Substitutions in a minibinder against an Xcc1710-like protein

The target was an Xcc1710-like domain-containing protein from Gammaproteobacteria.

Target sequence: MKFSADLIDSPYLITAYEAGRIRLGEETLEHNLLLMPERLREPWPVQAIGELTPEMLEQFIAHRPDVVLFGTGAQQQFPPPALFAPLMKAGIGHEVMSTAAACRTYNILMGEGRPVLAALIL

Starting binder sequence: MSRRRRRRRRRREEFLRFFRTRFVGELDELDVFPPVGNPAEYEELLNLRERFVEEAKRFLADLDDDDDDFLRPYLNSFLKISDYILKALER

Modelled complex:
């Protein structure tokens, strides 16, 4: 059996995660992260999901994701529903998950070639 | 106006609780990512997704026009993401 990632050492593939720490390819990062395959890999200066505003989410639209995954840490933390209005109006799917689940889901969607944006609080 | 807005808010909160507990909570409990070698868990995920799709569609069918405009994007997002996951796992 072959691995679906197939030995790809991509700096966009999540290869490990634990609280406060994520590995992308062979690199370990300890900051919150915005991640999109081949398009986005940058620090996310958000400490908690409650800091998000709809205007900040409008900036995600410029990256043209099909889906946005919000990893909110060890447990799901659901922000007010109105926060997601910009994504909904743009037809962009979203979901709020624990960060561990978001990492797994991101890798699956990346492997399918989907333009997924992961906004991860570690 | 106040009573009508409270009823609408409560229905929307109930709908969102349904999706959040059924989709993400149960998916987090399945060890299907990235599963190539566990047919039993893969089959369980397929069955789980089919039940969620049926329940979500029935819940949406009971909504009025105003609630439908608010809640349908959440349902469509759920259907899109779960469909992508199932298609990936079928390979």
């Amino acid at each position: 059996m072959k691995f679906s990632a197939d030995l790809i050492d991509s700096p966009y593939l999540i290869t490990a995660y634990e609280a406060g720490r994520i590995r992308l390819g062979e690199e370990t990062l300890e900051h919150n992260l915005l991640l999109m395959p081949e398009r986005l890999r940058e620090p996310w200066p958000v400490q908690a999901i409650g800091e998000l505003t709809p205007e900040m989410l409008e900036q995600f639209i410029a990256h043209r994701p099909d889906v946005v995954l919000f990893g909110t840490g060890a447990q799901q933390q659901f922000p007010p529903p109105a926060l997601f209005a910009p994504l909904m109006k743009a037809g962009i799917g979203h979901e709020v998950m624990s960060t561990a689940a978001a990492c797994r889901t991101y890798n699956i969607l990346m492997g399918e070639g989907r333009p997924v944006l992961a906004a991860l609080i570690l | 106006m106040s009573r009508r807005r409270r009823r609408r808010r409560r229905r929307r909160e109930e709908f969102l609780r349904f999706f959040r507990t059924r989709f993400v909570g149960e998916l987090d409990e399945l060890d299907v990512f990235p599963p190539v070698g566990n047919p039993a868990e893969y089959e369980e995920l397929l069955n789980l997704r089919e039940r969620f799709v049926e329940e979500a569609k029935r819940f949406l069918a009971d909504l009025d026009d105003d609630d439908d405009d608010f809640l349908r994007p959440y349902l469509n997002s759920f259907l899109k993401i779960s469909d992508y996951i199932l298609k990936a796992l079928e390979r």

All structures and binding outcomes described here were computed, not measured.

The first design changed the binder at three positions, with glutamate in place of Phe33 and leucine in place of Val36, both in a loop, and leucine in place of Lys80 in helix 3. Predicted binding was lower than for the starting binder, which remained the reference, meaning the best design so far. Neither could be placed on the target with confidence, so no contacts explained the difference.

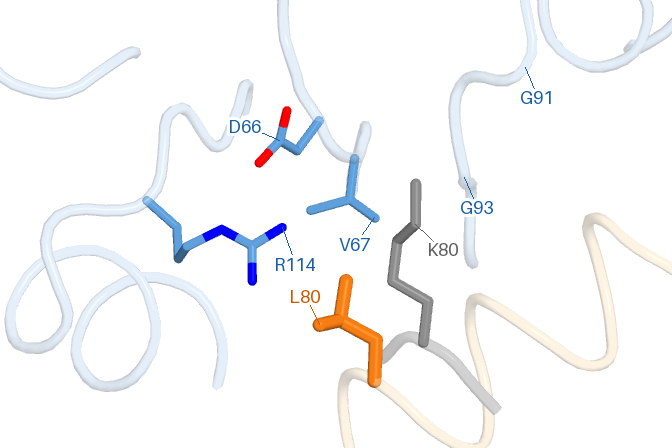
Leucine in place of binder Lys80, with the old side chain gray, the new one orange, and target Asp66, Val67, Gly91, Gly93 and Arg114 blue. These views use one predicted model apiece and draw its polar contacts as dashes; the text goes by what most predictions agree on, which may be fewer bonds.

With tyrosine in place of Lys87 in helix 3, the binder was predicted to bind more loosely. Exchanging a flexible positive side chain for an aromatic ring left its position uncertain.

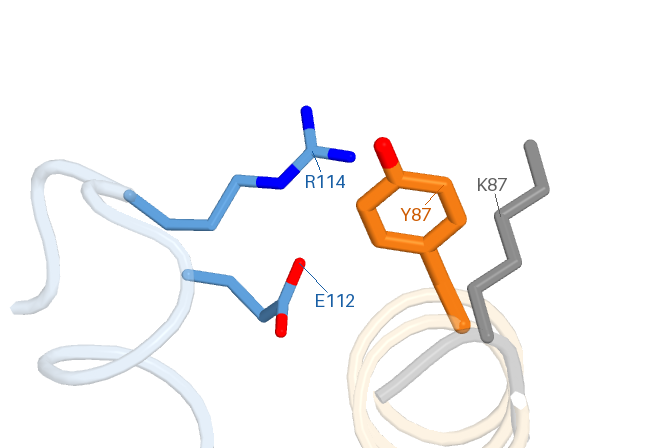
Tyrosine in place of binder Lys87, with target Glu112 and Arg114.

Relative to the reference, lysine in place of Leu16 in helix 1 was expected to bind worse. A hydrophobic side chain had become charged, but there was no reliable pose in which to interpret that.

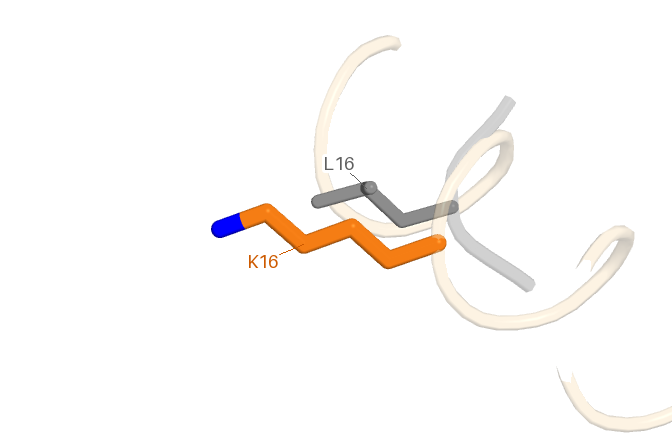
Lysine in place of binder Leu16, with the old binder laid onto the new pose and no target residue close enough to draw.

For leucine in place of Phe33 alone, computed binding was lower. The loop stayed hydrophobic at this position but lost its ring, and the pose remained unresolved.

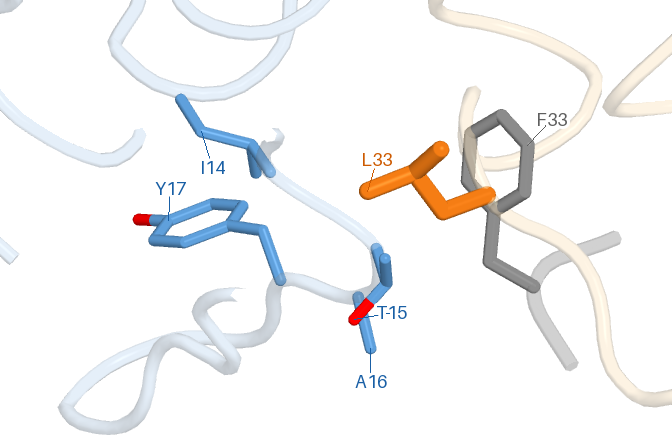
Leucine in place of binder Phe33, with the old binder laid onto the new pose, beside target Ile14, Thr15, Ala16 and Tyr17.

When leucine in place of Phe33 was combined with arginine in place of Lys80 and aspartate in place of Ile85, the binder was predicted to hold the target more loosely. Aspartate tends to disfavor a helix, but with three substitutions and no dependable pose, the cause was unclear.

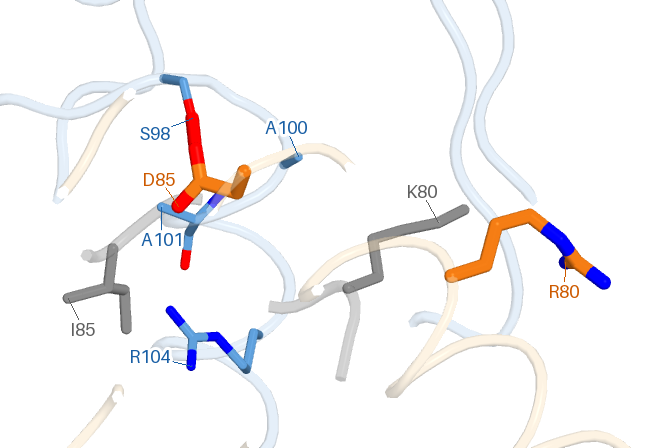
Arginine and aspartate in place of binder Lys80 and Ile85, with the old binder laid onto the new pose, and target Ser98, Ala100, Ala101 and Arg104.

Compared with the reference, arginine in place of Lys80 alone was expected to bind worse. The positive charge was preserved, and no trustworthy contacts emerged to account for the decline.

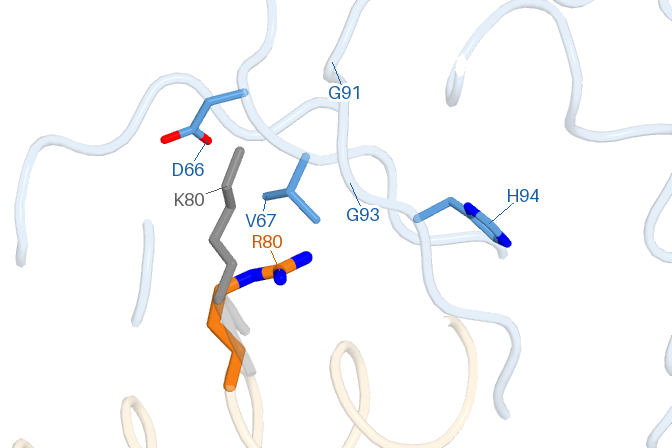
Arginine in place of binder Lys80, with target Asp66, Val67, Gly91, Gly93 and His94.

For glutamate in place of Phe33, leucine in place of Val36 and leucine in place of Tyr84 in helix 3, predicted binding was lower. Two aromatic rings were removed at once, and the binder again had no settled position.

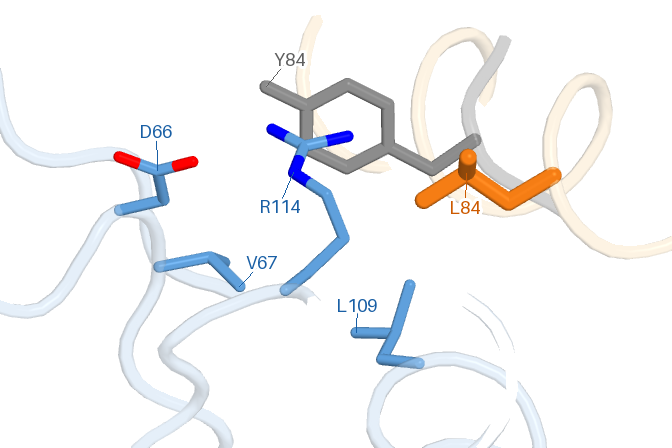
Leucine in place of binder Tyr84, with target Asp66, Val67, Leu109 and Arg114.

With glutamate in place of Phe70, in the loop before helix 3, the modelled binder bound more loosely. Replacing the ring with an acid produced no credible pose, and the starting binder remained the reference.

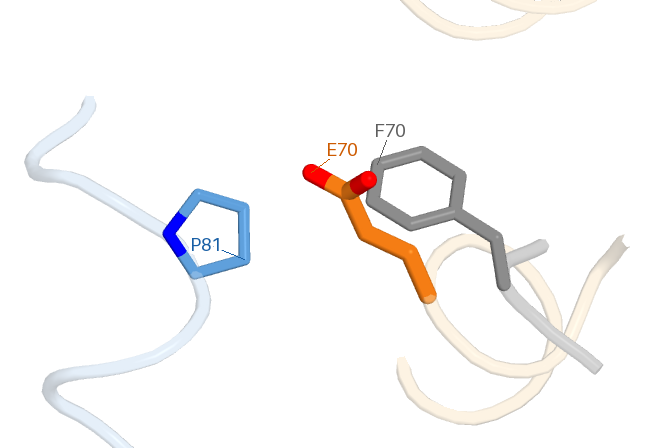
Glutamate in place of binder Phe70, with the old binder laid onto the new pose, beside target Pro81.

Relative to the reference, arginine in place of Tyr42 in helix 2 was predicted to bind far better, and this design became the new reference. The binder now had a confident pose, yet Arg42 made no steady contact with the target. Direct contacts therefore did not explain the gain. The arginine may have acted through longer-range electrostatics or through the binder's own fold.

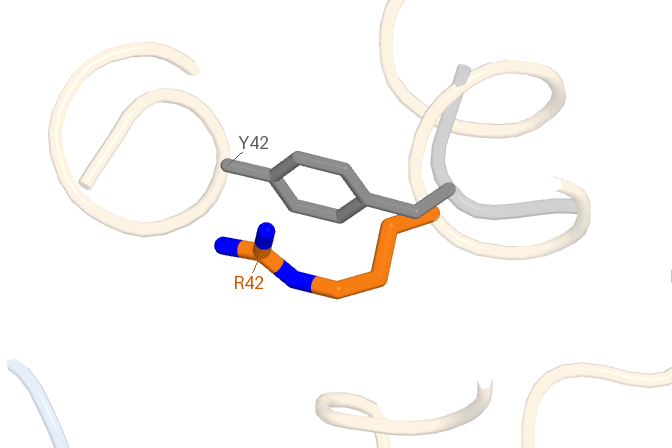
Arginine in place of binder Tyr42, with the old binder laid onto the new pose and no target residue close enough to draw.

For three substitutions in helix 1, glutamate in place of Arg17, serine in place of Arg20 and glutamate in place of Asp28, predicted binding was far higher, and all three were carried forward. Binder position 17 had no steady target contact before or after. Arg20 had lain against target Phe78, whereas the smaller Ser20 lay against target Gln76. Asp28 had formed a hydrogen bond with target Ser98 and a salt bridge with target Arg104. Glu28, one methylene longer, kept the Ser98 bond and lost the salt bridge, but packed against target Ala100 and Ala101 and bonded to Arg104 through its backbone.

The pose also shifted. Binder Leu16 and Phe19 came to rest on target Phe78, and a backbone hydrogen bond to target Arg104 passed from binder Leu27 to Leu30. Binder Val24 left target Gln76, and binder Lys80 lost its bond to the backbone of target Gly91. In this design binder Arg42 formed a salt bridge with target Glu112. Removing the bulky Arg20 may have let hydrophobic neighbors cover the target's ring, but no single substitution could be credited.

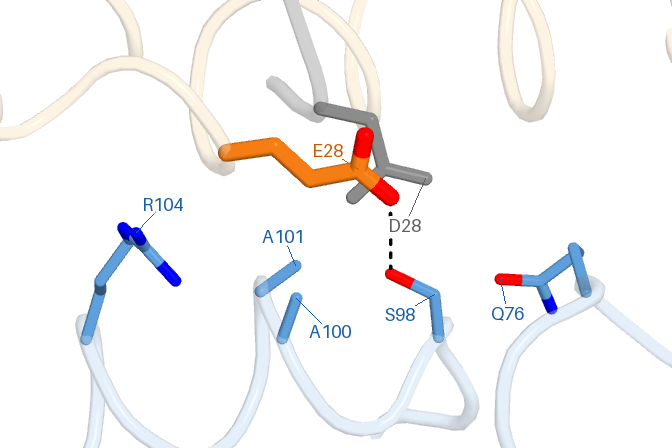
Glutamate in place of binder Asp28, with target Gln76, Ser98, Ala100, Ala101 and Arg104.

Once tyrosine stood in place of Arg49 in helix 2, the binder was predicted to bind more loosely, so the reference was kept. Arg49 had formed a salt bridge with target Glu95, and tyrosine offered that residue only a neutral hydrogen bond. The target's carboxylate seemed to favor a positively charged partner.

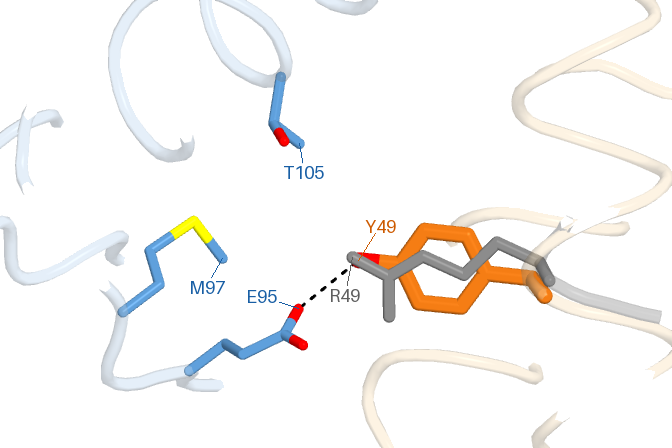
Tyrosine in place of binder Arg49, with target Glu95, Met97 and Thr105.

Against the same reference, glutamine in place of the binder's Phe78 in helix 3 was expected to bind far worse. The phenylalanine had only grazed target Glu95, while the glutamine made a hydrogen bond to the backbone of target His94. Elsewhere, binder Tyr74 met target His94, binder Ile85 met target Thr105, and binder Lys80 regained its bond to target Gly91. However, binder Glu28 left target Ala100 and Ala101, and binder Leu30 stopped packing on target Arg104. Such scattered changes suggested that the ring supported the binder's own structure, a role that new contacts could not replace.

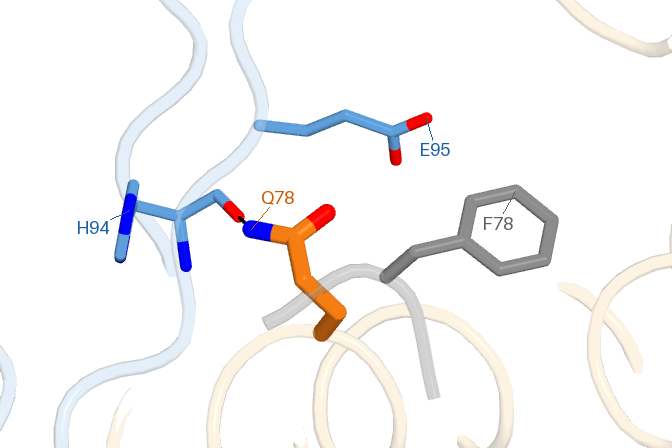
Glutamine in place of binder Phe78, with target His94 and Glu95.

For isoleucine in place of Val24, proline in place of Phe33 and aspartate in place of Phe70, computed binding was far lower, and the pose was no longer reliable. In the reference, Val24 in helix 1 touched target Met97, and Phe70 lay against target Phe78 and Pro81. Phe33 covered the target from Ile14 through Tyr17, along with Cys103 and Arg104. Losing two well-packed rings was a plausible cause, consistent with the earlier substitutions at both positions, though the three effects could not be separated.

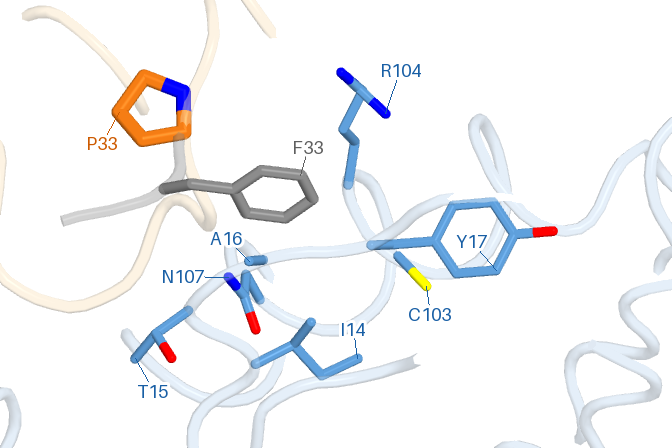
Proline in place of binder Phe33, with the variant laid onto the earlier pose, beside target Ile14, Thr15, Ala16, Tyr17, Cys103, Arg104 and Asn107.

With methionine in place of Val32, the binder was predicted to bind far more loosely. This loop valine had nestled against Arg104, Asn107 and Ile108 on a target helix, with its backbone hydrogen-bonded to Asn107. Methionine retained only the Arg104 contact. Binder Pro34 also left target Thr15, binder Leu27 left target Met97, and binder Ser20 traded packing on target Gln76 for a hydrogen bond. The site appeared to suit a short, branched side chain that let the loop lie close.

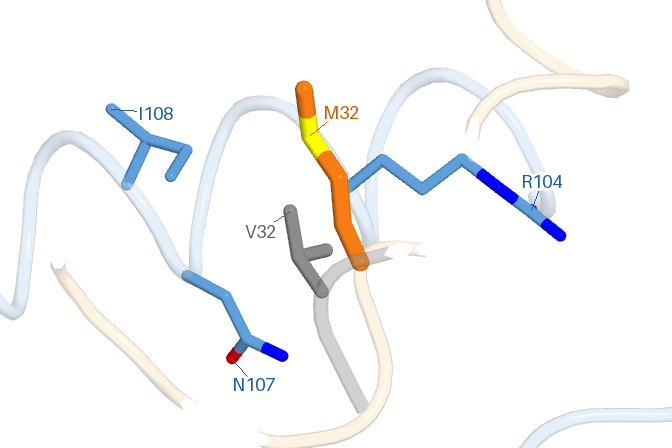
Methionine in place of binder Val32, with target Arg104, Asn107 and Ile108.

Relative to the reference, alanine in place of Ile85 in helix 3 was expected to bind far worse. Isoleucine had packed against target Leu109, and with alanine the binder lost its confident placement. A lone methyl group was probably too small to maintain this hydrophobic contact.

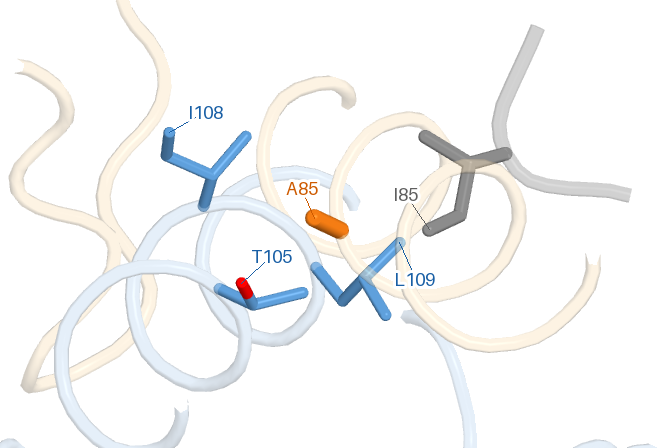
Alanine in place of binder Ile85, with the variant laid onto the earlier pose, beside target Thr105, Ile108 and Leu109.

For glutamine in place of Pro73, valine in place of Tyr74 and methionine in place of Tyr84, all in helix 3, predicted binding was far lower, with no dependable pose. Pro73 had rested on target Pro81. Tyr74 had packed among target Phe78, Pro79, Pro81 and Phe84 and bonded to the Pro79 backbone. Tyr84 had lain against target Asp66, Val67 and Arg114 and bonded to Asp66. Tyrosine supplies both a broad ring and a hydroxyl, which neither valine nor methionine does, but the loss could not be assigned to one position.

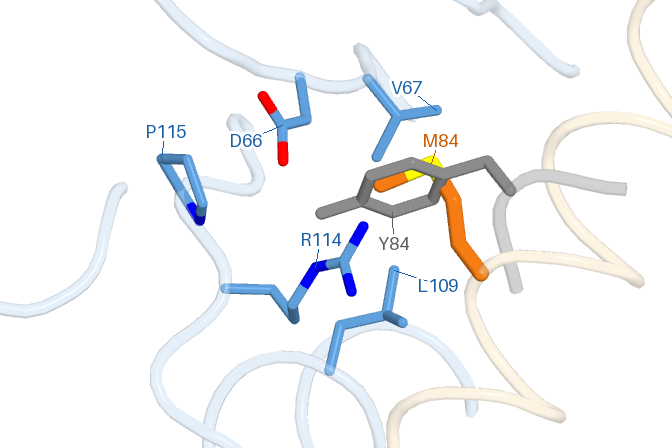
Methionine in place of binder Tyr84, with target Asp66, Val67, Leu109, Arg114 and Pro115.

With glutamine in place of Glu28, the modelled binder bound far more loosely. Glutamine kept the hydrogen bond to target Ser98 and packed against it, but lost the contacts with target Ala100 and Ala101 and the backbone bond to Arg104. Binder Leu27 and Leu30 lost their packing on target Met97 and Arg104, respectively, and binder Ser20 switched to hydrogen bonding with target Gln76. Because the two side chains are nearly the same size, the negative charge probably mattered, perhaps by complementing the start of the target helix and nearby Arg104.

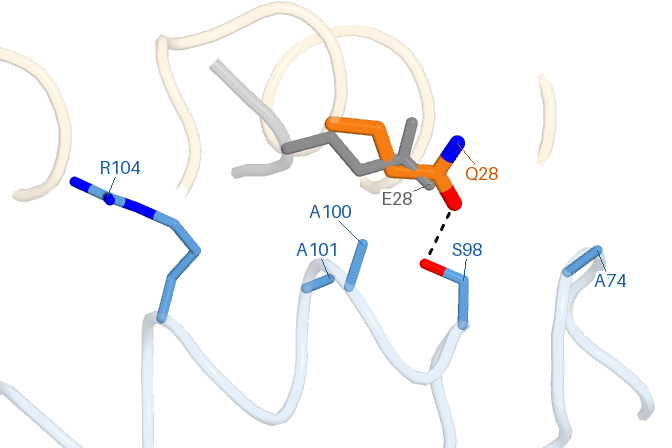
Glutamine in place of binder Glu28, with target Ala74, Ser98, Ala100, Ala101 and Arg104.

The best design overall was therefore the one carrying Glu17, Ser20, Glu28 and Arg42. It had a confident interface and was predicted to bind far better than the starting binder.

Final binder sequence: MSRRRRRRRRRREEFLEFFSTRFVGELEELDVFPPVGNPAEREELLNLRERFVEEAKRFLADLDDDDDDFLRPYLNSFLKISDYILKALER

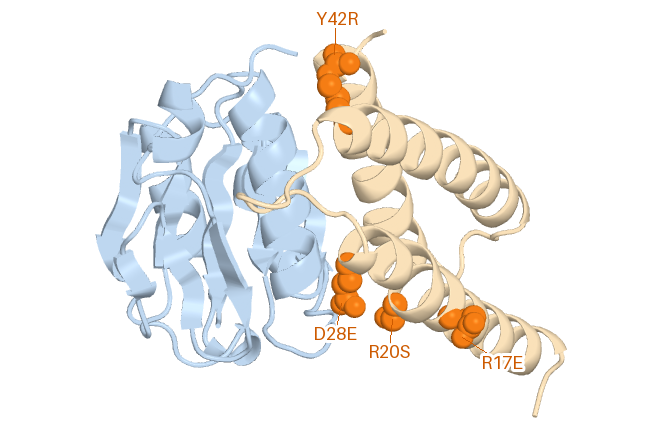
The final complex, with the target pale blue, the binder pale orange and the side chains that differ from the start as orange spheres.

The predictions favored a binder that covered the target's hydrophobic patches closely. Target Phe78 and Pro81 were covered by binder Phe15, Leu16, Phe19, Phe70, Pro73 and Tyr74, and the strand around target Ala16 by the ring of binder Phe33. The target helix from Arg104 to Leu109 favored a compact valine at binder position 32 and a substantial hydrophobic side chain at 85. Among the polar contacts, the predictions favored glutamate at 28 beside target Ser98 and arginine at 49 opposite target Glu95. They also favored arginine at 42, which ended up paired with target Glu112, and, less certainly, tyrosine at 84 beside target Asp66. They argued against neutralizing positions 28 or 49, lengthening 32, shrinking 85, or removing aromatic rings, including the binder's own Phe78, which hardly touched the target.